# Mutations in an antibody Fv designed against a Nocardiopsis immunity protein

The target is a contact-dependent growth inhibition system immunity protein from Nocardiopsis, or possibly one domain of it: MSNIEEKYPTIKKLFITYLHQDWTIDGENLPDLFENLKALQGMSADLIQEINSLLSENYSNEDLDYIFFNRWLAGYEPDEDEGETWHDVLRQIRSISESYSQK

The starting antibody Fv is: VH: EVQLQESGPGLVKPSQSLSLTCTVTGYSIALNILWNWLRQLPGNKLEWMGYIQNERSIKYNPSLKRRISITRDTSKNQFFLQLNSVTTEDTATYYCARMERSLSLRIDYWGQGTSVTVSS VL: DIQMTQTTSSLSASLGDRVTISCRASQDIRDGLNWYQQKPDGTVKLLIYYASSLESGVPSRFSGSGSGTDYSLTISNLDQDDIATYFCQQAYSRTATFGGGTKLEIK

Predicted structure:
Amino acid sequence: MSNIEEKYPTIKKLFITYLHQDWTIDGENLPDLFENLKALQGMSADLIQEINSLLSENYSNEDLDYIFFNRWLAGYEPDEDEGETWHDVLRQIRSISESYSQK
Amino acid sequence: EVQLQESGPGLVKPSQSLSLTCTVTGYSIALNILWNWLRQLPGNKLEWMGYIQNERSIKYNPSLKRRISITRDTSKNQFFLQLNSVTTEDTATYYCARMERSLSLRIDYWGQGTSVTVSS
Amino acid sequence: DIQMTQTTSSLSASLGDRVTISCRASQDIRDGLNWYQQKPDGTVKLLIYYASSLESGVPSRFSGSGSGTDYSLTISNLDQDDIATYFCQQAYSRTATFGGGTKLEIK
């Protein structure tokens, strides 16, 4: 928990730089953001690696919410009405990132 | 200076709805901040009820989730609490408050509080 | 649901004293702990956020400490204006929960 910025710098950049309070200026949803923003496409390999590492840990949804929502001020949030968790959001980002990770 | 003021009826009959207004001055409620309702029940029991950030970001205390609604009107710089099907257990002092997100979910500005009694 | 416990419900102390108010969380809250002062007229003011950070305009005789599950508010050089009830609040979860409060009286 305490060193999450050092362990997951690409995930941090994703949330702070692209999934901020005004993220919808760049697209309607996560796939749209990645399609519209080459910087996100270029982060895909690092995102896959970091998400795999993060998901192998024992973080609760509350742990991730504290980090992404409180500390990194995410404007993008899981769809609570559909039962979506932060783990689900990360899995979606990983899946999208896999479609852009060539070679 | 940010100021919050609660307004609404002080007496509500059981089974009816409690409706309160928070009027905010000195800060736009359309900005990225969490606008909260809290209440203090008998015995000093402070209970967080819920917040609205915008129409896509609303959270409620699970204990109230079937009875509570929080909405806003950015043109009036006001946000609202509706609590349905009240009982005498809902007698409390109600506060509206501003909650900052950075580093901690801190409640940095509170209204003065308004007393609401639920009685026949 | 994160439960917050303030085992001391009231304290009596003299002007100029130093008092410590304790707060315990039911789980590690990662320094997500805030302290509030509620005056007798019901008005509430933030004192300390993120366990130890002093809110702007709050006298430096207020300080916060602790980590994990155990946190404390210390008030040095007690003043008449410190007659109040003090609440801790966990802010680790968005479903904020409060301690039961500690009422401070000055004799």
């Amino acid at each position: 928990m305490s060193n999450i910025e050092e362990k997951y710098p690409t995930i941090k950049k994703l949330f702070i730089t692209y999934l901020h309070q005004d993220w919808t200026i760049d697209g309607e949803n996560l796939p749209d953001l990645f399609e519209n923003l080459k910087a996100l496409q270029g982060m895909s390999a690092d995102l896959i690696q970091e998400i795999n590492s993060l998901l192998s840990e024992n973080y609760s949804n509350e742990d991730l919410d504290y980090i992404f929502f409180n500390r990194w001020l995410a404007g993008y949030e899981p769809d609570e009405d559909e039962g979506e968790t932060w783990h689900d959001v990360l899995r979606q980002i990983r899946s999208i990132s896999e479609s852009y990770s060539q070679k | 200076e940010v100021q919050l003021q609660e307004s609404g009826p002080g007496l509500v009959k059981p089974s009816q709805s409690l409706s309160l207004t928070c009027t905010v001055t000195g800060y736009s409620i359309a900005l990225n901040i969490l606008w909260n309702w809290l209440r203090q029940l008998p015995g000093n029991k402070l209970e967080w009820m819920g917040y609205i950030q915008n129409e896509r970001s609303i959270k409620y205390n699970p204990s109230l989730k079937r009875r509570i609604s929080i909405t806003r009107d950015t043109s009036k710089n006001q946000f609202f609490l509706q609590l349905n099907s009240v009982t005498t257990e809902d007698t409390a002092t109600y506060y509206c408050a501003r909650m900052e997100r950075s580093l901690s979910l801190r409640i940095d500005y509170w209204g003065q509080g308004t007393s609401v009694t639920v009685s026949s | 649901d994160i439960q917050m416990t303030q085992t001391t419900s009231s304290l009596s102390a003299s002007l100029g004293d130093r008092v410590t108010i304790s707060c315990r969380a039911s789980q590690d809250i990662r320094d997500g702990l805030n302290w509030y002062q509620q005056k007798p007229d019901g008005t509430v003011k933030l004192l300390i956020y993120y366990a130890s950070s002093l809110e702007s305009g709050v006298p430096s005789r207020f300080s916060g400490s602790g980590s994990g599950t155990d946190y404390s508010l210390t008030i040095s050089n007690l003043d008449q204006d410190d007659i109040a009830t003090y609440f801790c609040q966990q802010a680790y979860s968005r479903t904020a929960t409060f301690g039961g409060g500690t009422k401070l009286e000055i004799k």

Numbering is sequential along each chain. All structures and binding outcomes here are computationally predicted, not measured.

The site centers on target Phe69, Asn70 and Leu73, flanked by the acidic Glu62, Asp63, Asp65, Glu77 and Glu80. In the starting complex, heavy-chain CDR-H3 covers the center, CDR-H2 meets Glu77 and Glu80, and CDR-H1 reaches target Gln21. Light-chain CDR-L3 lies along the target helix bearing Asp65 and Tyr66. Mutations are made on the working design, the best so far, which is initially the starting Fv.

## 1. Heavy-chain K59P and S102R

Heavy-chain Lys59 in CDR-H2 forms a salt bridge with target Glu80, while Ser102 in CDR-H3 grazes target Asn70 and Leu73. The calculation is essentially indifferent to the pair, and the working design stands. Pro59 loses the bridge and Arg102 only brushes Leu73. New hydrogen bonds elsewhere, including from the heavy-chain Leu103 backbone to target Arg71, may compensate.

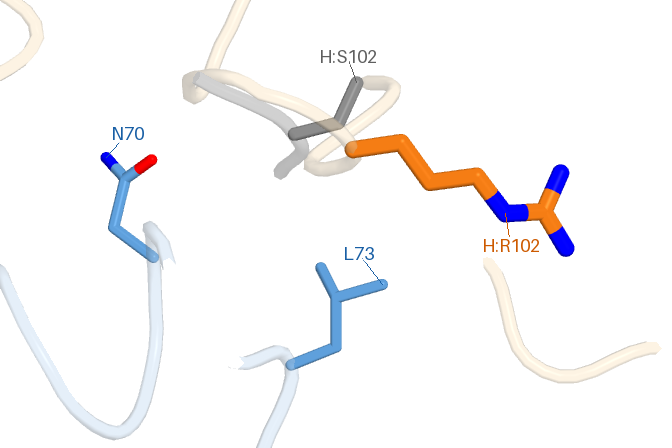
Heavy-chain S102R is shown with the old side chain in gray, the new one in orange, and target Asn70 and Leu73 in blue. The close-ups each come from a single predicted structure, whose polar contacts are dashed; some don't hold up in repeat predictions, and the text doesn't count them.

## 2. Heavy-chain S102K and light-chain R94L

Heavy-chain Ser102 has only marginal contacts, whereas light-chain Arg94 in CDR-L3 forms salt bridges with target Asp65 and Glu77 and rests against Phe69. This design is strongly disfavored by the calculation and is dropped. No reliable complex emerges. Removing a positive charge from between acidic residues may contribute, but the mutations' effects cannot be separated.

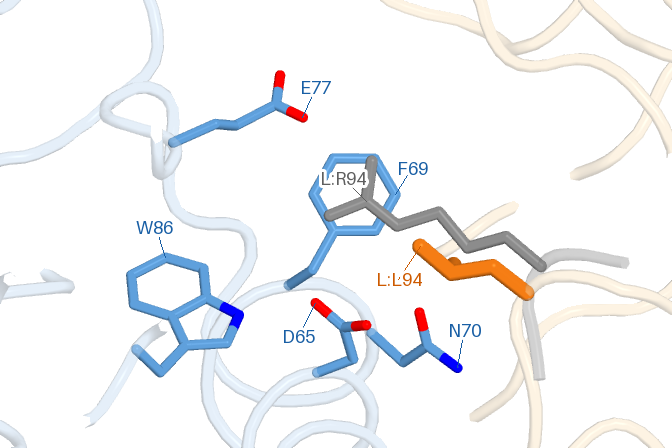
Light-chain R94L is shown with target Asp65, Phe69 and Glu77.

## 3. Heavy-chain N32M and R101V

Heavy-chain Asn32 in CDR-H1 hydrogen-bonds to target Gln21. Arg101 in CDR-H3 bonds to the target backbone at Phe69 and Ala74 and lies against Phe69 and Leu73. The calculation disfavors the pair, so neither is kept. Met32 touches Gln21 and Leu73 without hydrogen bonding, and Val101 scarcely reaches the target. Valine's inability to bond to the backbone is a plausible cause, though Met32 may share responsibility.

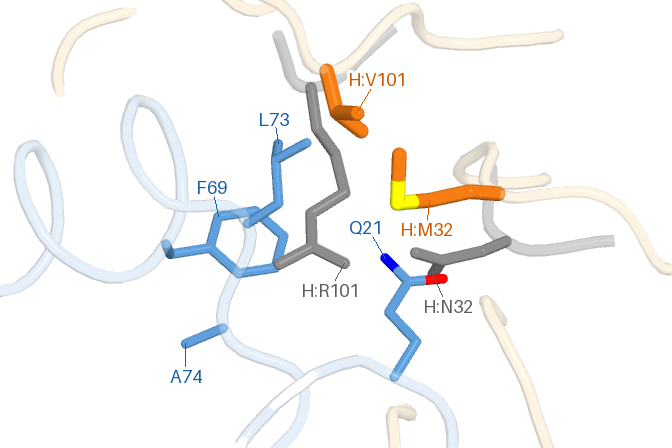
Heavy-chain R101V and N32M appear with target Gln21, Phe69, Leu73 and Ala74.

## 4. Heavy-chain R101F

Heavy-chain Arg101, which combines hydrogen bonds to the target backbone with nonpolar contact, alone becomes phenylalanine. The mutation is disfavored and discarded. The ring still lies against target Phe69 and Leu73, and heavy-chain Leu103 gains contact with target Tyr66 and Asn70, but the arginine's hydrogen bonds are gone. Packing apparently cannot replace them.

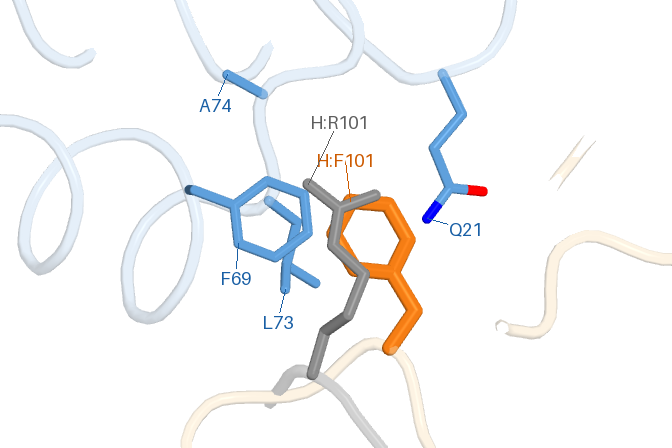
Heavy-chain R101F is shown near target Phe69, Leu73 and Ala74.

## 5. Heavy-chain R101K

Lysine replaces heavy-chain Arg101, preserving the positive charge beside the backbone of target Phe69 and Ala74. The calculation strongly disfavors this design, and arginine stays. The Fv can no longer be placed with confidence. Charge alone thus seems insufficient, perhaps because lysine's amine cannot span backbone carbonyls as the broad, flat guanidinium group can.

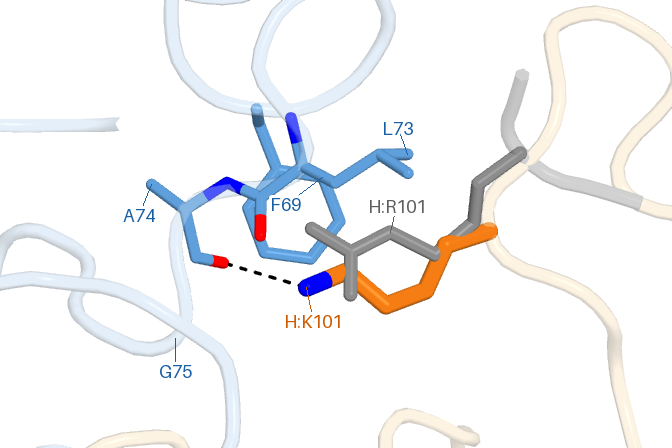
Heavy-chain R101K is drawn with target Phe69, Leu73, Ala74 and Gly75.

## 6. Light-chain R94P

Proline replaces light-chain Arg94, the salt-bridge partner of target Asp65 and Glu77. Predicted binding is about the same, and the mutation is not adopted. Pro94 sits against target Asp65 and Phe69, while heavy-chain Leu103 and light-chain Arg30 gain contact with target Tyr66. The salt bridges appear replaceable here, possibly through added packing and a stiffer loop.

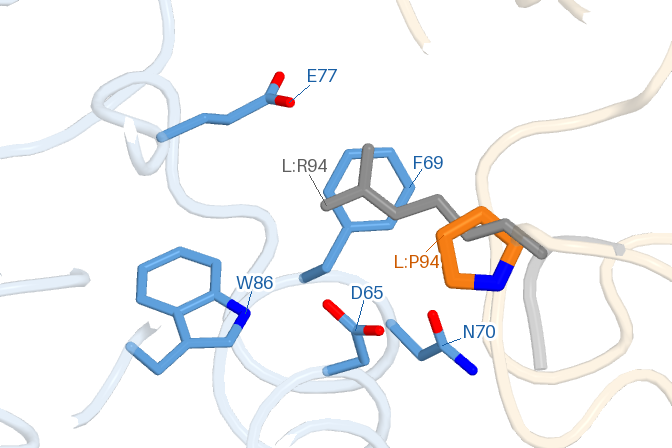
Light-chain R94P appears beside target Asp65, Phe69 and Glu77.

## 7. Heavy-chain Y51V and R101N

Heavy-chain Tyr51 in CDR-H2 skims target Phe69, whose backbone accepts hydrogen bonding from heavy-chain Arg101. The combination is heavily disfavored and set aside. There is no trustworthy structure to inspect. Asparagine is probably too short to stand in for arginine, consistent with the other replacements at 101, although Y51V may contribute.

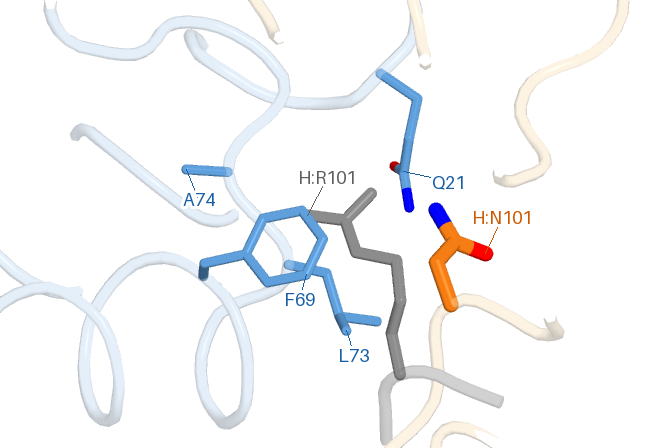
Heavy-chain R101N is shown with target Gln21, Phe69, Leu73 and Ala74.

## 8. Heavy-chain L105Q and light-chain R94V

Heavy-chain Leu105 in CDR-H3 leans on target Asn70, and light-chain Arg94 engages target Asp65, Phe69 and Glu77. The calculation disfavors this design by a wide margin, leaving the working design unchanged. Its placement is too uncertain for contacts to explain the result. Since proline is tolerated at 94, the lost salt bridges are unlikely to be the whole cause.

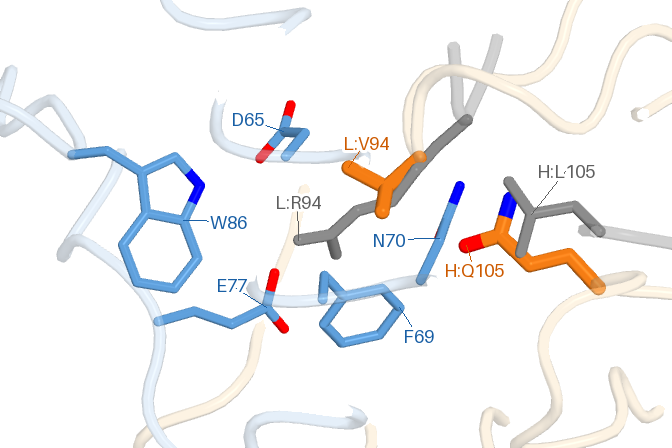
Light-chain R94V and heavy-chain L105Q appear with target Asp65, Phe69, Asn70 and Glu77.

## 9. Heavy-chain Q53R and S102R

Heavy-chain Gln53 in CDR-H2 has no stable contact, and heavy-chain Ser102 grazes target Asn70 and Leu73. The pair is favored by the calculation, and both mutations enter the working design. Arg53 forms a salt bridge with target Glu77 and hydrogen-bonds to the Gly75 backbone. Arg102 only brushes Leu73, but the backbones of heavy-chain Leu103 and Leu105 now bond to target Arg71 and Asn70, respectively, and light-chain Gln27 bonds to target Glu62. The reach and charge of Arg53 are the likelier explanation, although neither mutation is tested alone.

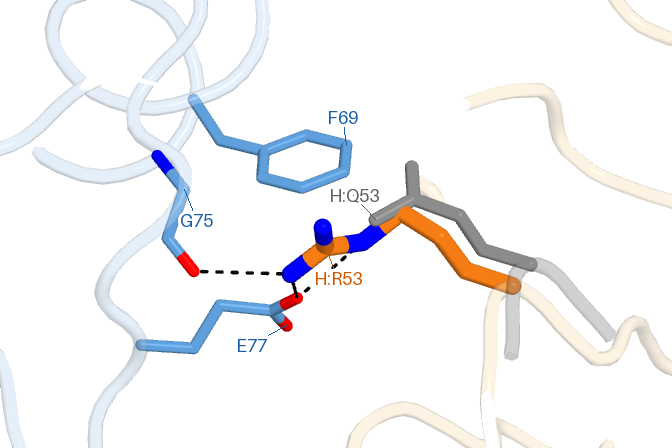
Heavy-chain Q53R is drawn with target Phe69, Gly75 and Glu77.

## 10. Heavy-chain L105G

Heavy-chain Leu105 now meets target Asn70 through both packing and a backbone hydrogen bond. Glycine is disfavored here and is not retained. It makes no lasting contact, and a new salt bridge from light-chain Arg30 to target Asp63 does not make up the difference. Glycine's flexibility may explain why even the backbone bond disappears.

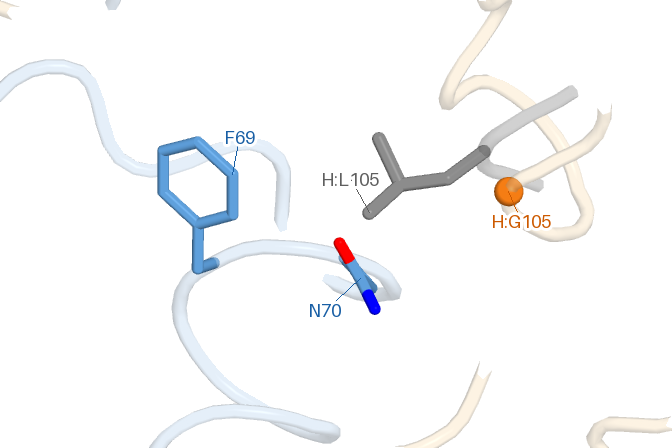
Heavy-chain L105G is shown beside target Phe69 and Asn70.

## 11. Light-chain R30H and Y92F

Light-chain Arg30 in CDR-L1 touches target Met1 and bonds through its own backbone to target Tyr66. Tyr92 in CDR-L3 lies against target Glu62 and Tyr66 and hydrogen-bonds to Asp63. The calculation disfavors the design, which is dropped. Both new residues keep the packing but lose the hydrogen bonds, and bonds elsewhere to target Asn70 and Glu62 also vanish. The missing tyrosine hydroxyl may matter, but its effect is not isolated.

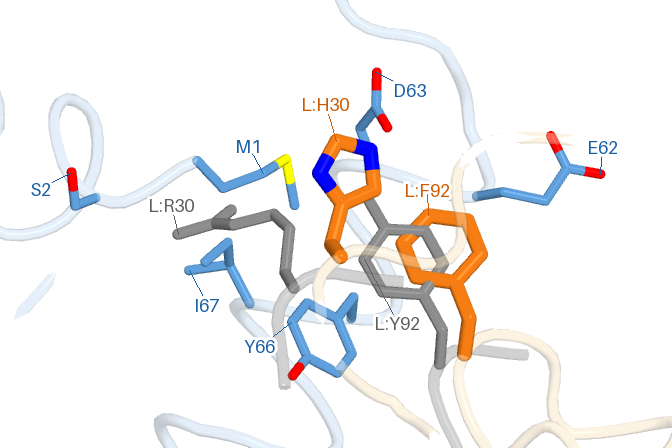
Light-chain Y92F and R30H appear with target Met1, Glu62, Asp63 and Tyr66.

## 12. Heavy-chain L34P

Heavy-chain Leu34 in CDR-H1 rests against target Phe69. Proline is neither favored nor disfavored, so leucine remains. Pro34 has no persistent contact, and heavy-chain Asn32 lets go of target Gln21. These CDR-H1 contacts seem to add little to predicted binding.

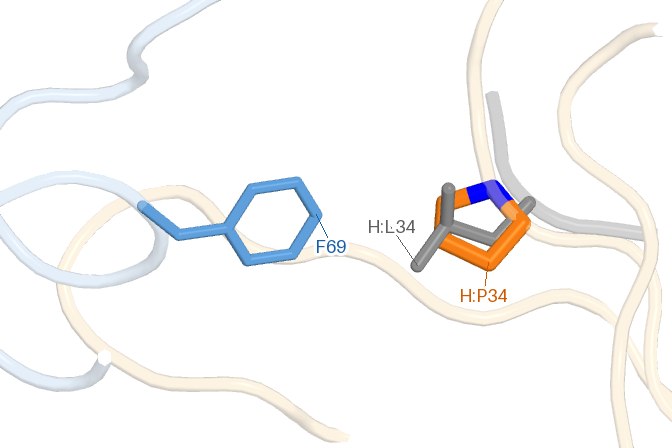
Heavy-chain L34P is shown with target Phe69.

## 13. Heavy-chain R56K and S57M

In heavy-chain CDR-H2, Arg56 skims target Trp23 and Thr24, and Ser57 hydrogen-bonds to target Glu77. The calculation shows no clear preference, and the working design is unchanged. Lys56 has no stable contact, while Met57 grazes target Gly75 and Glu77. The serine's bond may be dispensable because nearby arginines already engage Glu77.

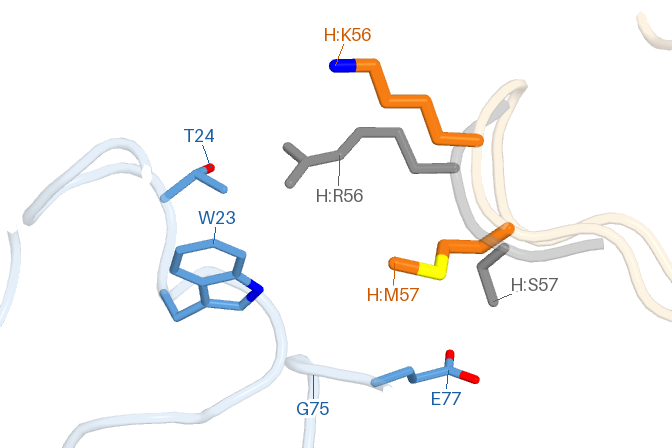
Heavy-chain S57M and R56K are drawn with target Trp23, Thr24, Gly75 and Glu77.

## 14. Heavy-chain S104D and light-chain R94M

Heavy-chain Ser104 in CDR-H3 lightly touches target Asn70, while light-chain Arg94 pairs with target Asp65 and Glu77. The design is strongly disfavored and goes no further. No dependable complex is obtained. Adding a negative charge while removing a positive one may suit this acidic site poorly, but neither mutation can be singled out.

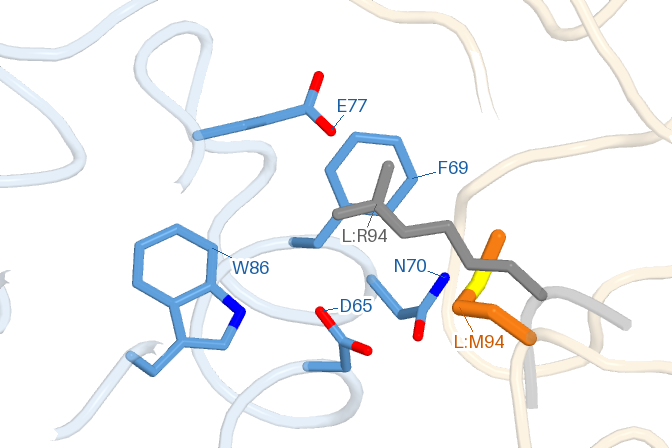
Light-chain R94M is shown near target Asp65, Phe69 and Glu77.

## 15. Light-chain R30K

Light-chain Arg30, which contacts target Met1 and Tyr66, becomes lysine. The calculation favors this mutation, and it joins the working design. Lys30 forms a salt bridge with target Asp63. In heavy-chain CDR-H3, the Arg101 backbone now bonds to target Asn70, and the Leu103 backbone to target Tyr66 and the Asn70 backbone. The bonds that heavy-chain Leu103 and Leu105 and light-chain Gln27 gained in design 9 are lost. The benefit may come from this resettling as well as the new charge pair.

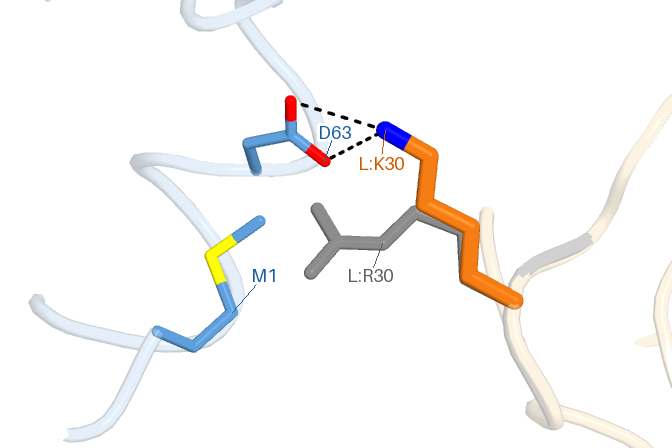
Light-chain R30K is shown with target Met1 and Asp63, with the old binder superimposed on the new pose.

## 16. Light-chain S53T

Light-chain Ser53 in CDR-L2 makes no sustained contact with the target. Threonine leaves the prediction essentially level and is not carried forward. It makes no stable contact either, so its extra methyl group probably has little to act on.

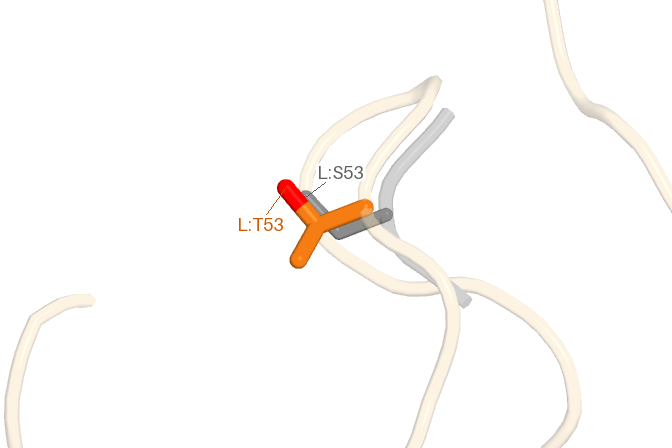
Light-chain S53T is shown with no target residue near enough to draw.

## 17. Heavy-chain Y51T and L105N

Heavy-chain Tyr51 now grazes target Glu77, and heavy-chain Leu105 lies against target Asn70. Favored by the calculation, this becomes the working design. Asn105 hydrogen-bonds to Asn70, while Thr51 has no stable contact. Heavy-chain Lys59 adds a salt bridge to target Glu77 and packing against Glu80, and heavy-chain Arg101 adds a bond to the target Leu73 backbone. An amide plausibly complements Asn70, and a smaller residue at 51 may give its neighbors room. Credit cannot be divided, and the similar L105Q and Y51V appear, with other partners, in strongly disfavored designs.

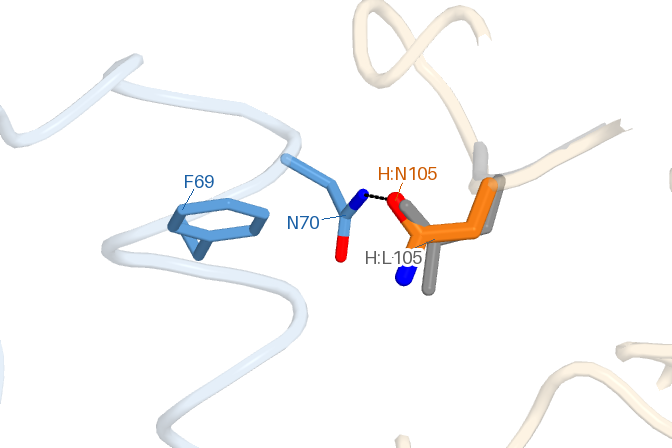
Heavy-chain L105N appears with target Phe69 and Asn70.

## The resulting design and the target's preferences

Design 17 is the best overall and is strongly favored over the start, with a confidently predicted interface. It carries heavy-chain Y51T, Q53R, S102R and L105N and light-chain R30K.

Its sequence is: VH: EVQLQESGPGLVKPSQSLSLTCTVTGYSIALNILWNWLRQLPGNKLEWMGTIRNERSIKYNPSLKRRISITRDTSKNQFFLQLNSVTTEDTATYYCARMERRLSNRIDYWGQGTSVTVSS VL: DIQMTQTTSSLSASLGDRVTISCRASQDIKDGLNWYQQKPDGTVKLLIYYASSLESGVPSRFSGSGSGTDYSLTISNLDQDDIATYFCQQAYSRTATFGGGTKLEIK

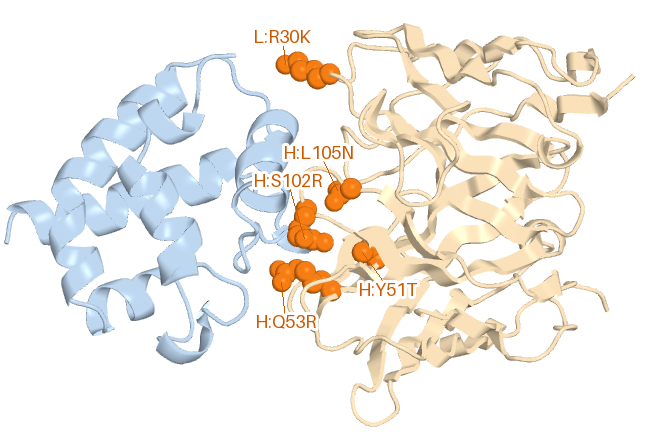
The whole final complex shows the target in pale blue and the binder in pale orange, with side chains that differ from the start as orange spheres.

The predictions most clearly favor arginine at heavy-chain 101, lying against target Phe69 and Leu73 while bonding to the adjacent backbone. Around it, they favor positive side chains facing the target's acids: heavy-chain Arg53 at Glu77 and light-chain Lys30 at Asp63. Paired mutations also suggest hydrogen-bonding side chains at heavy-chain 105 (asparagine, facing target Asn70) and light-chain 92 (tyrosine, facing target Asp63). Heavy-chain Lys59 and light-chain Arg94 supply further salt bridges, although each is replaced by proline in a design with little net change. Heavy-chain 34, 56 and 57 also appear tolerant.

The predictions argue against replacing heavy-chain Arg101, even with lysine, against glycine at heavy-chain 105, and against combining leucine, valine or methionine at light-chain 94 with the CDR-H3 mutations tried alongside them.